# Substitutions in a minibinder against a putative 8-oxo-dGTP diphosphatase

The target was a putative 8-oxo-dGTP diphosphatase from Bacilli.

Target sequence: MKTSGAFVICQNDEDKILLVKRRDFPLWDLPGGRVERAEKIEQAAIRECFEETGFIIKINDLSGIYFNPELNDRQYIFSGGMIGGHSIDYGEETAAVRFFSPNHLPFFMIPHRKMQIKNLLTDSTTVIHQEIHDSWLVKYIKKH

Starting minibinder: SEREERQAKYAREAVRFLKRLYKYVKDKEARRRIRELARLAKARRFREMIEVAEKMMKMPSAEIRSIGREIYGTARQMV

Predicted starting complex, target first:
Amino acid sequence: MKTSGAFVICQNDEDKILLVKRRDFPLWDLPGGRVERAEKIEQAAIRECFEETGFIIKINDLSGIYFNPELNDRQYIFSGGMIGGHSIDYGEETAAVRFFSPNHLPFFMIPHRKMQIKNLLTDSTTVIHQEIHDSWLVKYIKKH
Amino acid sequence: SEREERQAKYAREAVRFLKRLYKYVKDKEARRRIRELARLAKARRFREMIEVAEKMMKMPSAEIRSIGREIYGTARQMV
């Protein structure tokens, strides 16, 4: 079964990156989630960001596509711009919403997110295509 | 100091992470290792955390190896 996820890297005026902490698991993540049936990938990133953080964003560019062959899953990572909304601070699925300096990201993030952020910040003009492989931790997180 | 602040931040984050992970993990050996790591993190005994994580990375359980790898990668930045 093919699945796709759409995530966004948004920086505020201080170049800090918008992250969310899940209620059900103690790792920081990019705003984003599963692309729903008949939903455009960019719309999924925008929708998930609003649901998880309260912020309204626009998509600037596709940063990369990260394929997991073991799960037949594609993660689309976008750069985005903040255009409105207000932080919910927390919600039903979100334990925290915060901005982090790229030089001081949380120590415990969803796997691959630090690399995906670094890839965008190193070269924002090339769309990255890369294979990724889940650890047990990622499979556990997706199941719960 | 800046180093001490970073170590304090790591200790708090590691304890939080390990306590939550303990709630979800069912394997008895993994749970025992998580408790040990949380105790060491709270006491800021980072070199010992690294030693425990290194042993976990050699164990037959993929779950235990994965947890060990995560702790090793972060704790080694504290020494």

All structures and outcomes described here were computational predictions, not laboratory measurements.

## Round 1: Leu21Asn/Glu63Pro

The binder substitutions Leu21Asn/Glu63Pro were predicted to destabilize the complex, so the starting design remained the baseline. Leu21, in binder helix 1, had rested against target Phe25, and Glu63, in helix 4, against target Trp136. The variant could not be placed reliably. Either the loss of a hydrophobic side chain or the strain of proline in a helix could have been responsible.

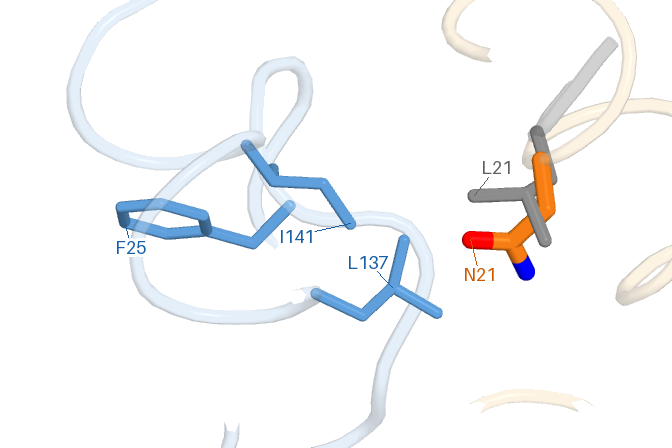
Leu21Asn beside target Phe25, Leu137 and Ile141, with the old side chain in gray, the new one in orange and target residues in blue. Throughout, dashed lines are the polar contacts of just the one model drawn; the text counts only contacts that most of the models share.

## Round 2: Glu13Arg/Tyr24Phe

Glu13Arg/Tyr24Phe, both in helix 1, lowered predicted stability and was discarded. Arg13 kept the glutamate's contacts with target Phe107 and Phe108, but lost its hydrogen bond to the Phe107 backbone and brought a positive charge near target Arg98. Phe24 still met target Phe25 and Tyr140, while binder Leu21 left Phe25. Charge repulsion was a plausible cause, although neither substitution was tested alone.

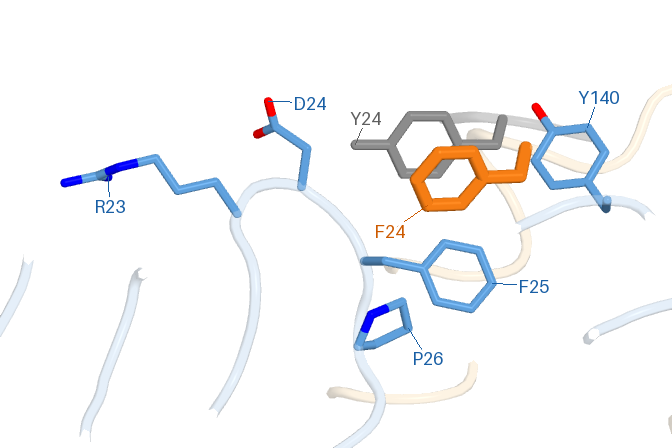
Tyr24Phe with target Phe25, Pro26 and Tyr140.

## Round 3: Glu13Val

On its own, Glu13Val was predicted to destabilize the complex. No dependable binding geometry emerged, but valine's side chain cannot hydrogen-bond to the target Phe107 backbone, and its branching near the main chain may have suited helix 1 poorly.

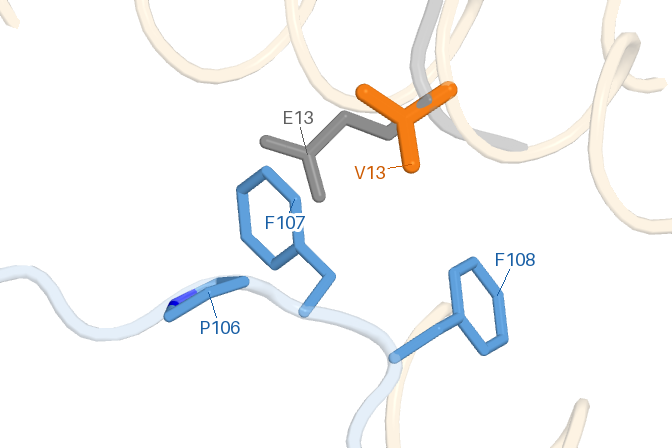
Glu13Val beside target Pro106, Phe107 and Phe108.

## Round 4: Glu13Asp/Glu63Ile

The modelled complex was less stable with Glu13Asp/Glu63Ile, and its arrangement was uncertain. Aspartate keeps the charge but is shorter, so it may have fallen short of the target Phe107 backbone. Isoleucine also replaced a neighbour of target Trp136, leaving the cause unresolved.

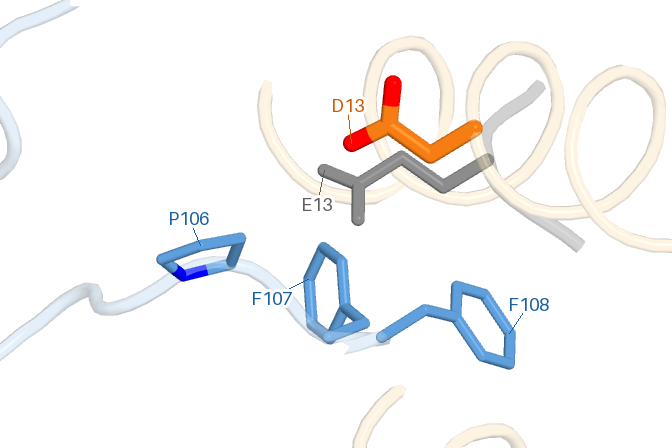
Glu13Asp next to target Pro106, Phe107 and Phe108.

## Round 5: Tyr10Asp

Tyr10Asp, in helix 1, was predicted to destabilize the complex strongly. The tyrosine had lain against both Phe107 and Phe108 in a target loop. The new contacts could not be established, but a small charged group was presumably a poor replacement for a ring covering this hydrophobic patch.

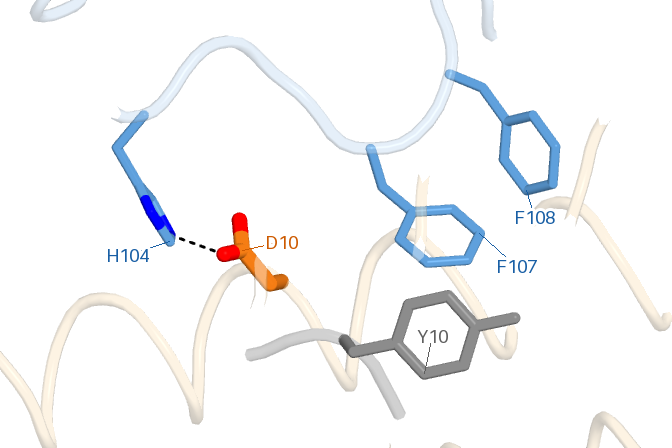
Tyr10Asp with target His104, Phe107 and Phe108.

## Round 6: Glu13Tyr

A large predicted destabilization followed Glu13Tyr, and the binder had no well-defined position. Although target Phe107 and Phe108 offered aromatic partners, a rigid ring may not have fitted where the flexible glutamate had reached the backbone.

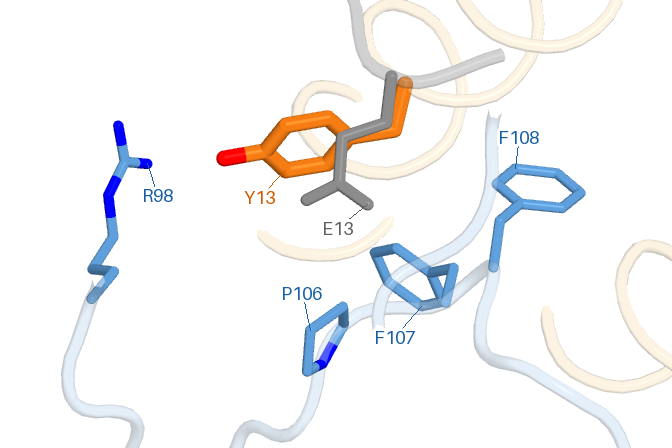
Glu13Tyr near target Arg98, Phe107 and Phe108.

## Round 7: Ala14Val/Ser66Val

Together, Ala14Val/Ser66Val destabilized the computed complex. Ala14, in helix 1, had touched target Phe108, and Ser66, in helix 4, target Trp136. Enlarging either small residue might have crowded the neighbouring ring, but without a trustworthy structure or single variants their effects could not be separated.

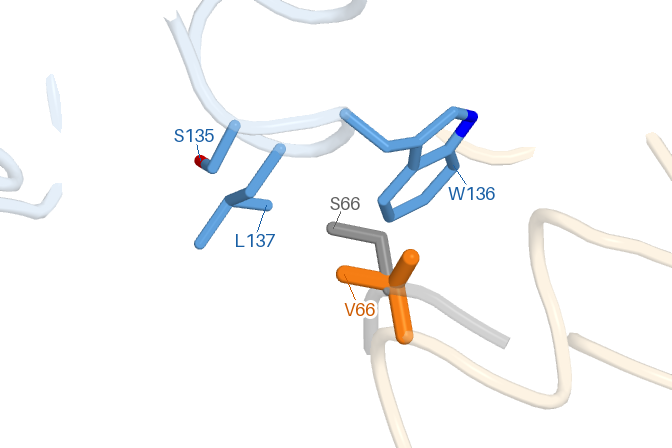
Ser66Val beside target Ser135, Trp136 and Leu137.

## Round 8: Ile71Arg

Predicted stability fell sharply with Ile71Arg. This helix 4 isoleucine had formed part of the nonpolar surface around target Phe108. The variant's placement was unreliable, though burying a long, charged side chain there would probably be costly.

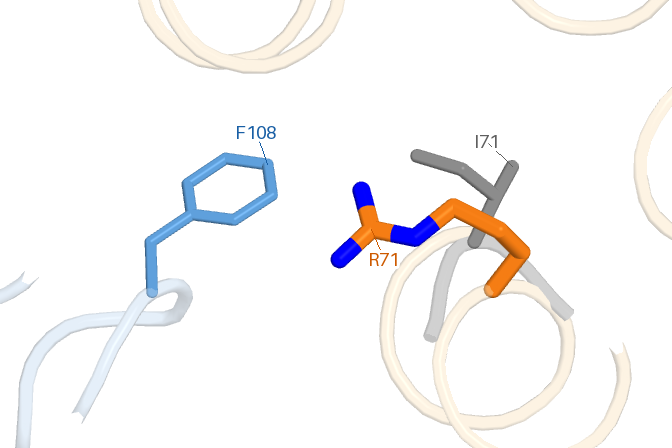
Ile71Arg with target Phe108.

## Round 9: Glu13Ile

Glu13Ile was predicted to destabilize the complex greatly and gave no credible bound arrangement. Like valine, isoleucine is β-branched and offers no polar group to the target Phe107 backbone. Added hydrophobicity appeared not to suit this position, despite the nearby rings.

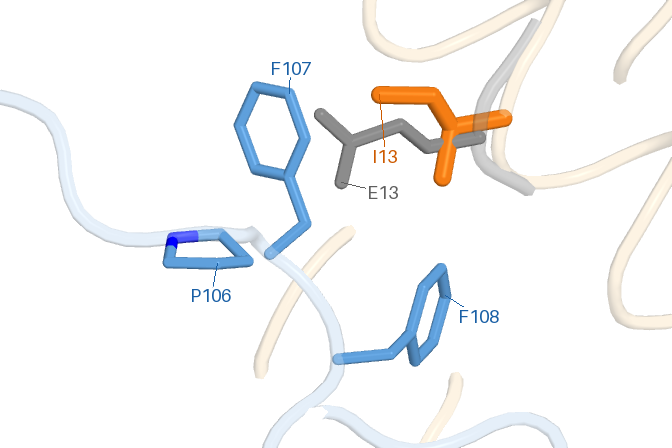
Glu13Ile alongside target Pro106, Phe107 and Phe108.

## Round 10: Glu13Gln

Glu13Gln left predicted stability essentially unchanged and was not adopted. Glutamine preserved both the hydrogen bond to the target Phe107 backbone and the contacts with Phe107 and Phe108, although binder Lys9 lost touch with Phe107. Shape and polarity therefore seemed to matter more than negative charge.

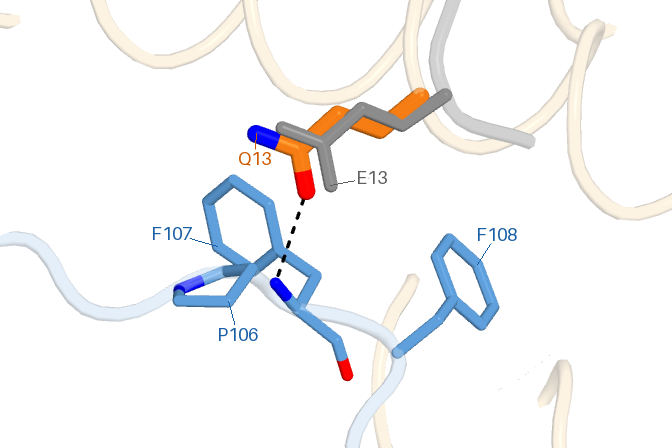
Glu13Gln with target Pro106, Phe107 and Phe108.

## Round 11: Leu21Lys

Leu21Lys severely destabilized the modelled complex. The binder's leucine had contacted target Phe25, whereas the lysine's partners could not be assigned. Together with round 1, this suggested that position 21 needed a nonpolar residue, whether for the interface or for the binder's own fold.

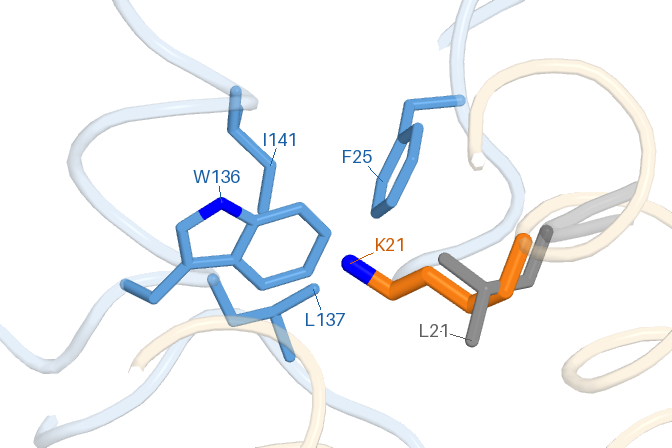
Leu21Lys, overlaid on the earlier design's pose, near target Phe25, Trp136, Leu137 and Ile141.

## Round 12: Lys9Tyr/Glu63Leu

Lys9Tyr/Glu63Leu was predicted to be roughly neutral, and the baseline stood. Tyr9, in helix 1, met target Phe107 as lysine had, while position 63 moved from target Trp136 to Tyr140. Binder Arg20 gained a hydrogen bond to the target Arg22 backbone and a contact with target Arg23, and binder Leu21 exchanged target Phe25 for Leu137. However, binder Glu13 lost its hydrogen bond and Tyr24 parted from target Tyr140, so gains and losses may have cancelled.

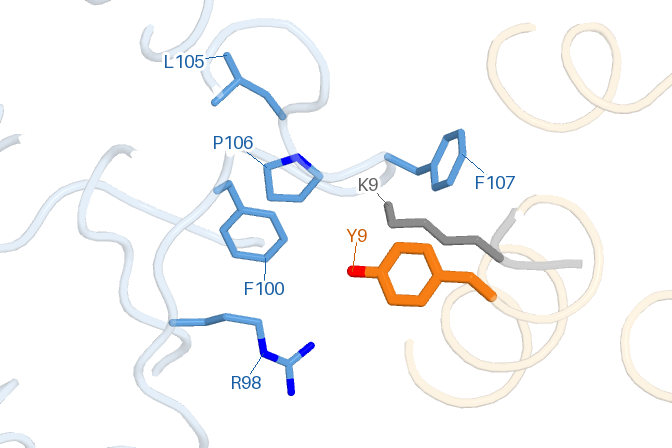
Lys9Tyr near target Arg98, Phe100 and Phe107.

## Round 13: Glu13Phe

With Glu13Phe, the complex was predicted to be far less stable, and its geometry was unresolved. As with tyrosine, the likely difficulty was fitting a bulky ring into the space glutamate had occupied beside target Phe107 and Phe108.

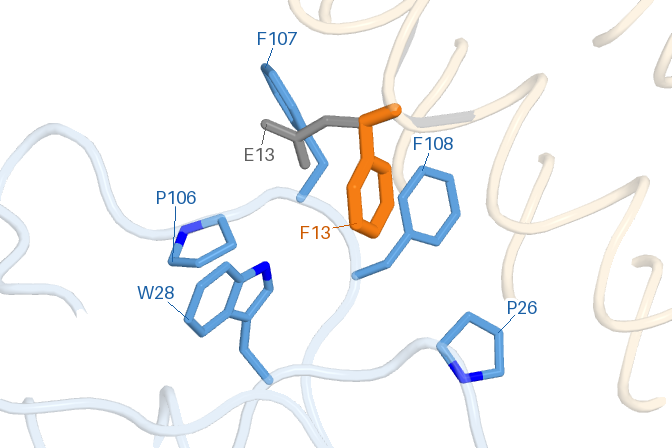
Glu13Phe, placed on the earlier design's pose, with target Pro26, Trp28, Phe107 and Phe108.

## Round 14: Glu13Val/Thr74Tyr

Glu13Val/Thr74Tyr caused a large predicted destabilization and left the interface undefined. Both original residues had contacted target Phe107 and Phe108, Thr74 doing so from helix 4. Since Glu13Val alone had been less damaging, tyrosine probably added a penalty, perhaps by crowding these rings.

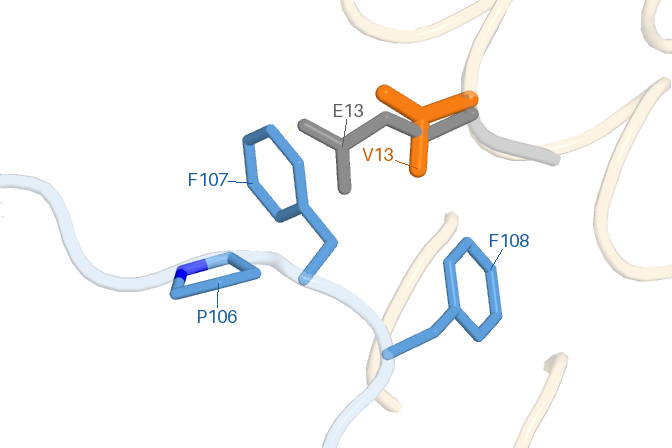
Glu13Val, superimposed on the earlier design's pose, beside target Pro106, Phe107 and Phe108.

## Round 15: Arg20Trp

Arg20Trp, in helix 1, was predicted to stabilize the complex strongly and became the new baseline. Arginine had touched only target Pro26, whereas tryptophan reached Phe25 and Pro26 in a target loop as well as Leu137 and Tyr140 in a target helix. Its broad indole ring probably bridged these hydrophobic surfaces. Elsewhere, binder Arg16 gained contact with target Pro26, binder Glu63 formed a salt bridge with target Lys139, and binder Leu21 left target Phe25.

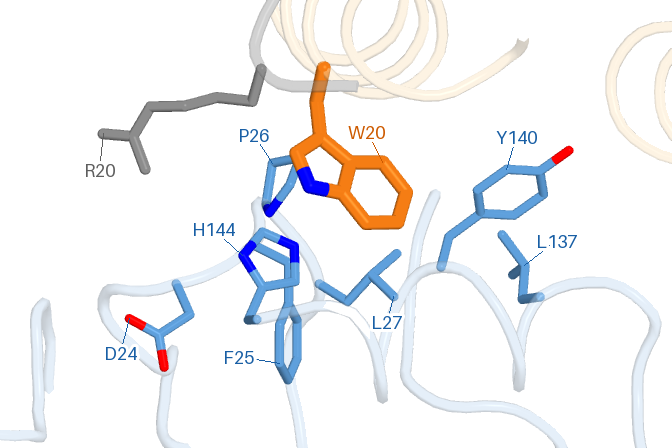
Arg20Trp with target Phe25, Pro26, Leu137 and Tyr140.

## Round 16: Phe17Gln/Glu70Tyr

Added to the new baseline, Phe17Gln/Glu70Tyr greatly destabilized the predicted complex and was dropped. Phe17, in helix 1, had sat among target Leu27, Phe108, Trp136 and Leu137, and Glu70, in helix 4, against Trp136. No reliable binding mode remained. Losing the central aromatic ring was a likely cause, but the added bulk at position 70 could also have contributed.

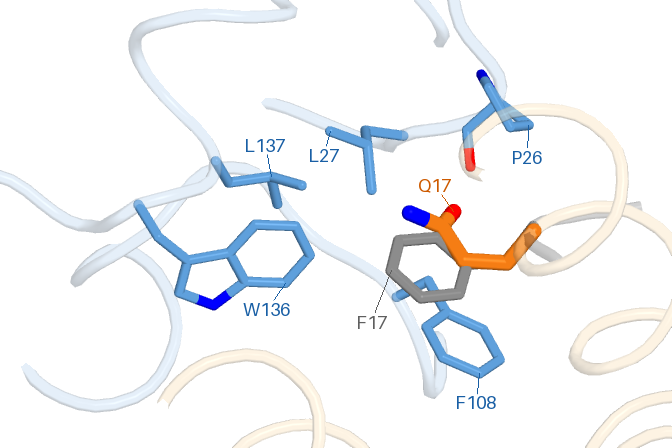
Phe17Gln among target Leu27, Phe108, Trp136 and Leu137.

## Round 17: Glu13Ser/Arg16Glu

The helix 1 pair Glu13Ser/Arg16Glu was predicted to stabilize the complex and joined Arg20Trp in the baseline. Arg16 had held a positive charge near target Lys21, whereas Glu16 formed a salt bridge with it and still touched target Pro26. Ser13 retained contact with target Phe108 but gave up Phe107, including the hydrogen bond. Turning repulsion into attraction plausibly explained the gain, with serine small and polar enough to be tolerated, although neither substitution was isolated.

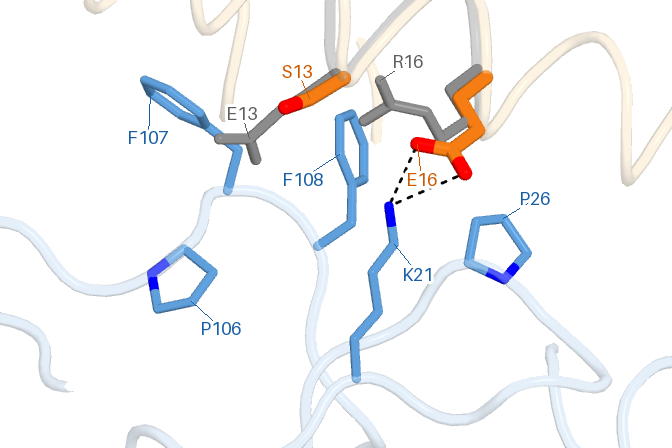
Glu13Ser/Arg16Glu with target Lys21, Pro26, Phe107 and Phe108.

## Round 18: Tyr10Phe/Glu70Met

Tyr10Phe/Glu70Met destabilized the modelled complex and was not retained. Phe10 still lay against target Phe107 and Phe108, and Met70 against target Phe108 and Trp136, just as their predecessors had. Binder Thr74 lost its contact with Phe108, but the contacts otherwise offered little explanation.

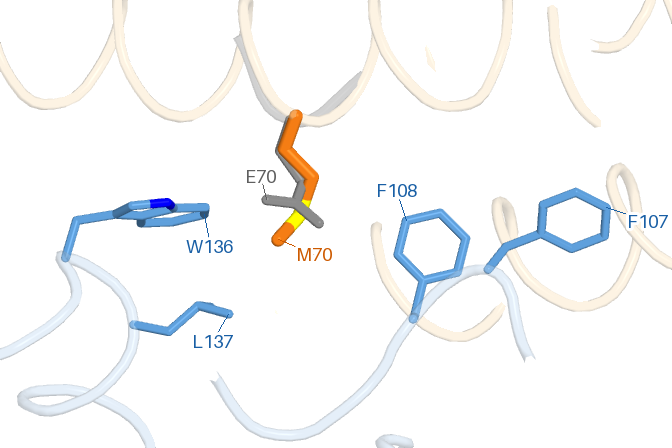
Glu70Met near target Phe107, Phe108, Trp136 and Leu137.

## The resulting design and the target's preferences

The best design came from round 17 and carried Glu13Ser/Arg16Glu/Arg20Trp. Its interface was modelled with confidence, and its complex was predicted to be far more stable than that of the starting design.

Final sequence: SEREERQAKYARSAVEFLKWLYKYVKDKEARRRIRELARLAKARRFREMIEVAEKMMKMPSAEIRSIGREIYGTARQMV

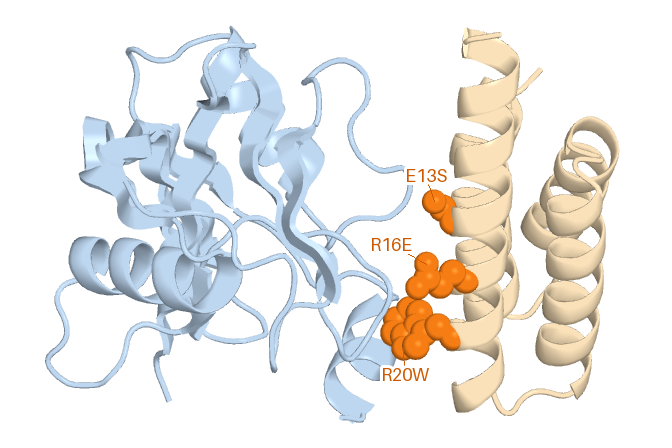
The whole final complex, with the target in pale blue, the binder in pale orange and the Glu13Ser/Arg16Glu/Arg20Trp side chains as orange spheres.

The predictions favored a binder whose helices 1 and 4 covered the target's aromatic residues. Binder Tyr10, Ala14, Ile71, Thr74 and Met78 surrounded target Phe107 and Phe108, while binder Ser66, Ile67 and Glu70 met target Trp136, and Phe17 linked the two patches. The preferred side chains appeared to be aromatic at binder positions 10 and 17, aliphatic at 21 and 71, and, less certainly, small at 14, 66 and 74. The clearest gain came from tryptophan at position 20, spanning target Phe25, Pro26, Leu137 and Tyr140.

Around this core, the predictions favored complementary charges, with binder Glu16 facing target Lys21 and binder Glu63 facing target Lys139. Position 13 accepted glutamate, glutamine or, alongside Glu16, serine, so its hydrogen bond seemed dispensable. The changes to avoid were aromatic or β-branched hydrophobic residues at position 13, charged residues at 10, 21 and 71, and probably positive charges near target Lys21 and Arg98.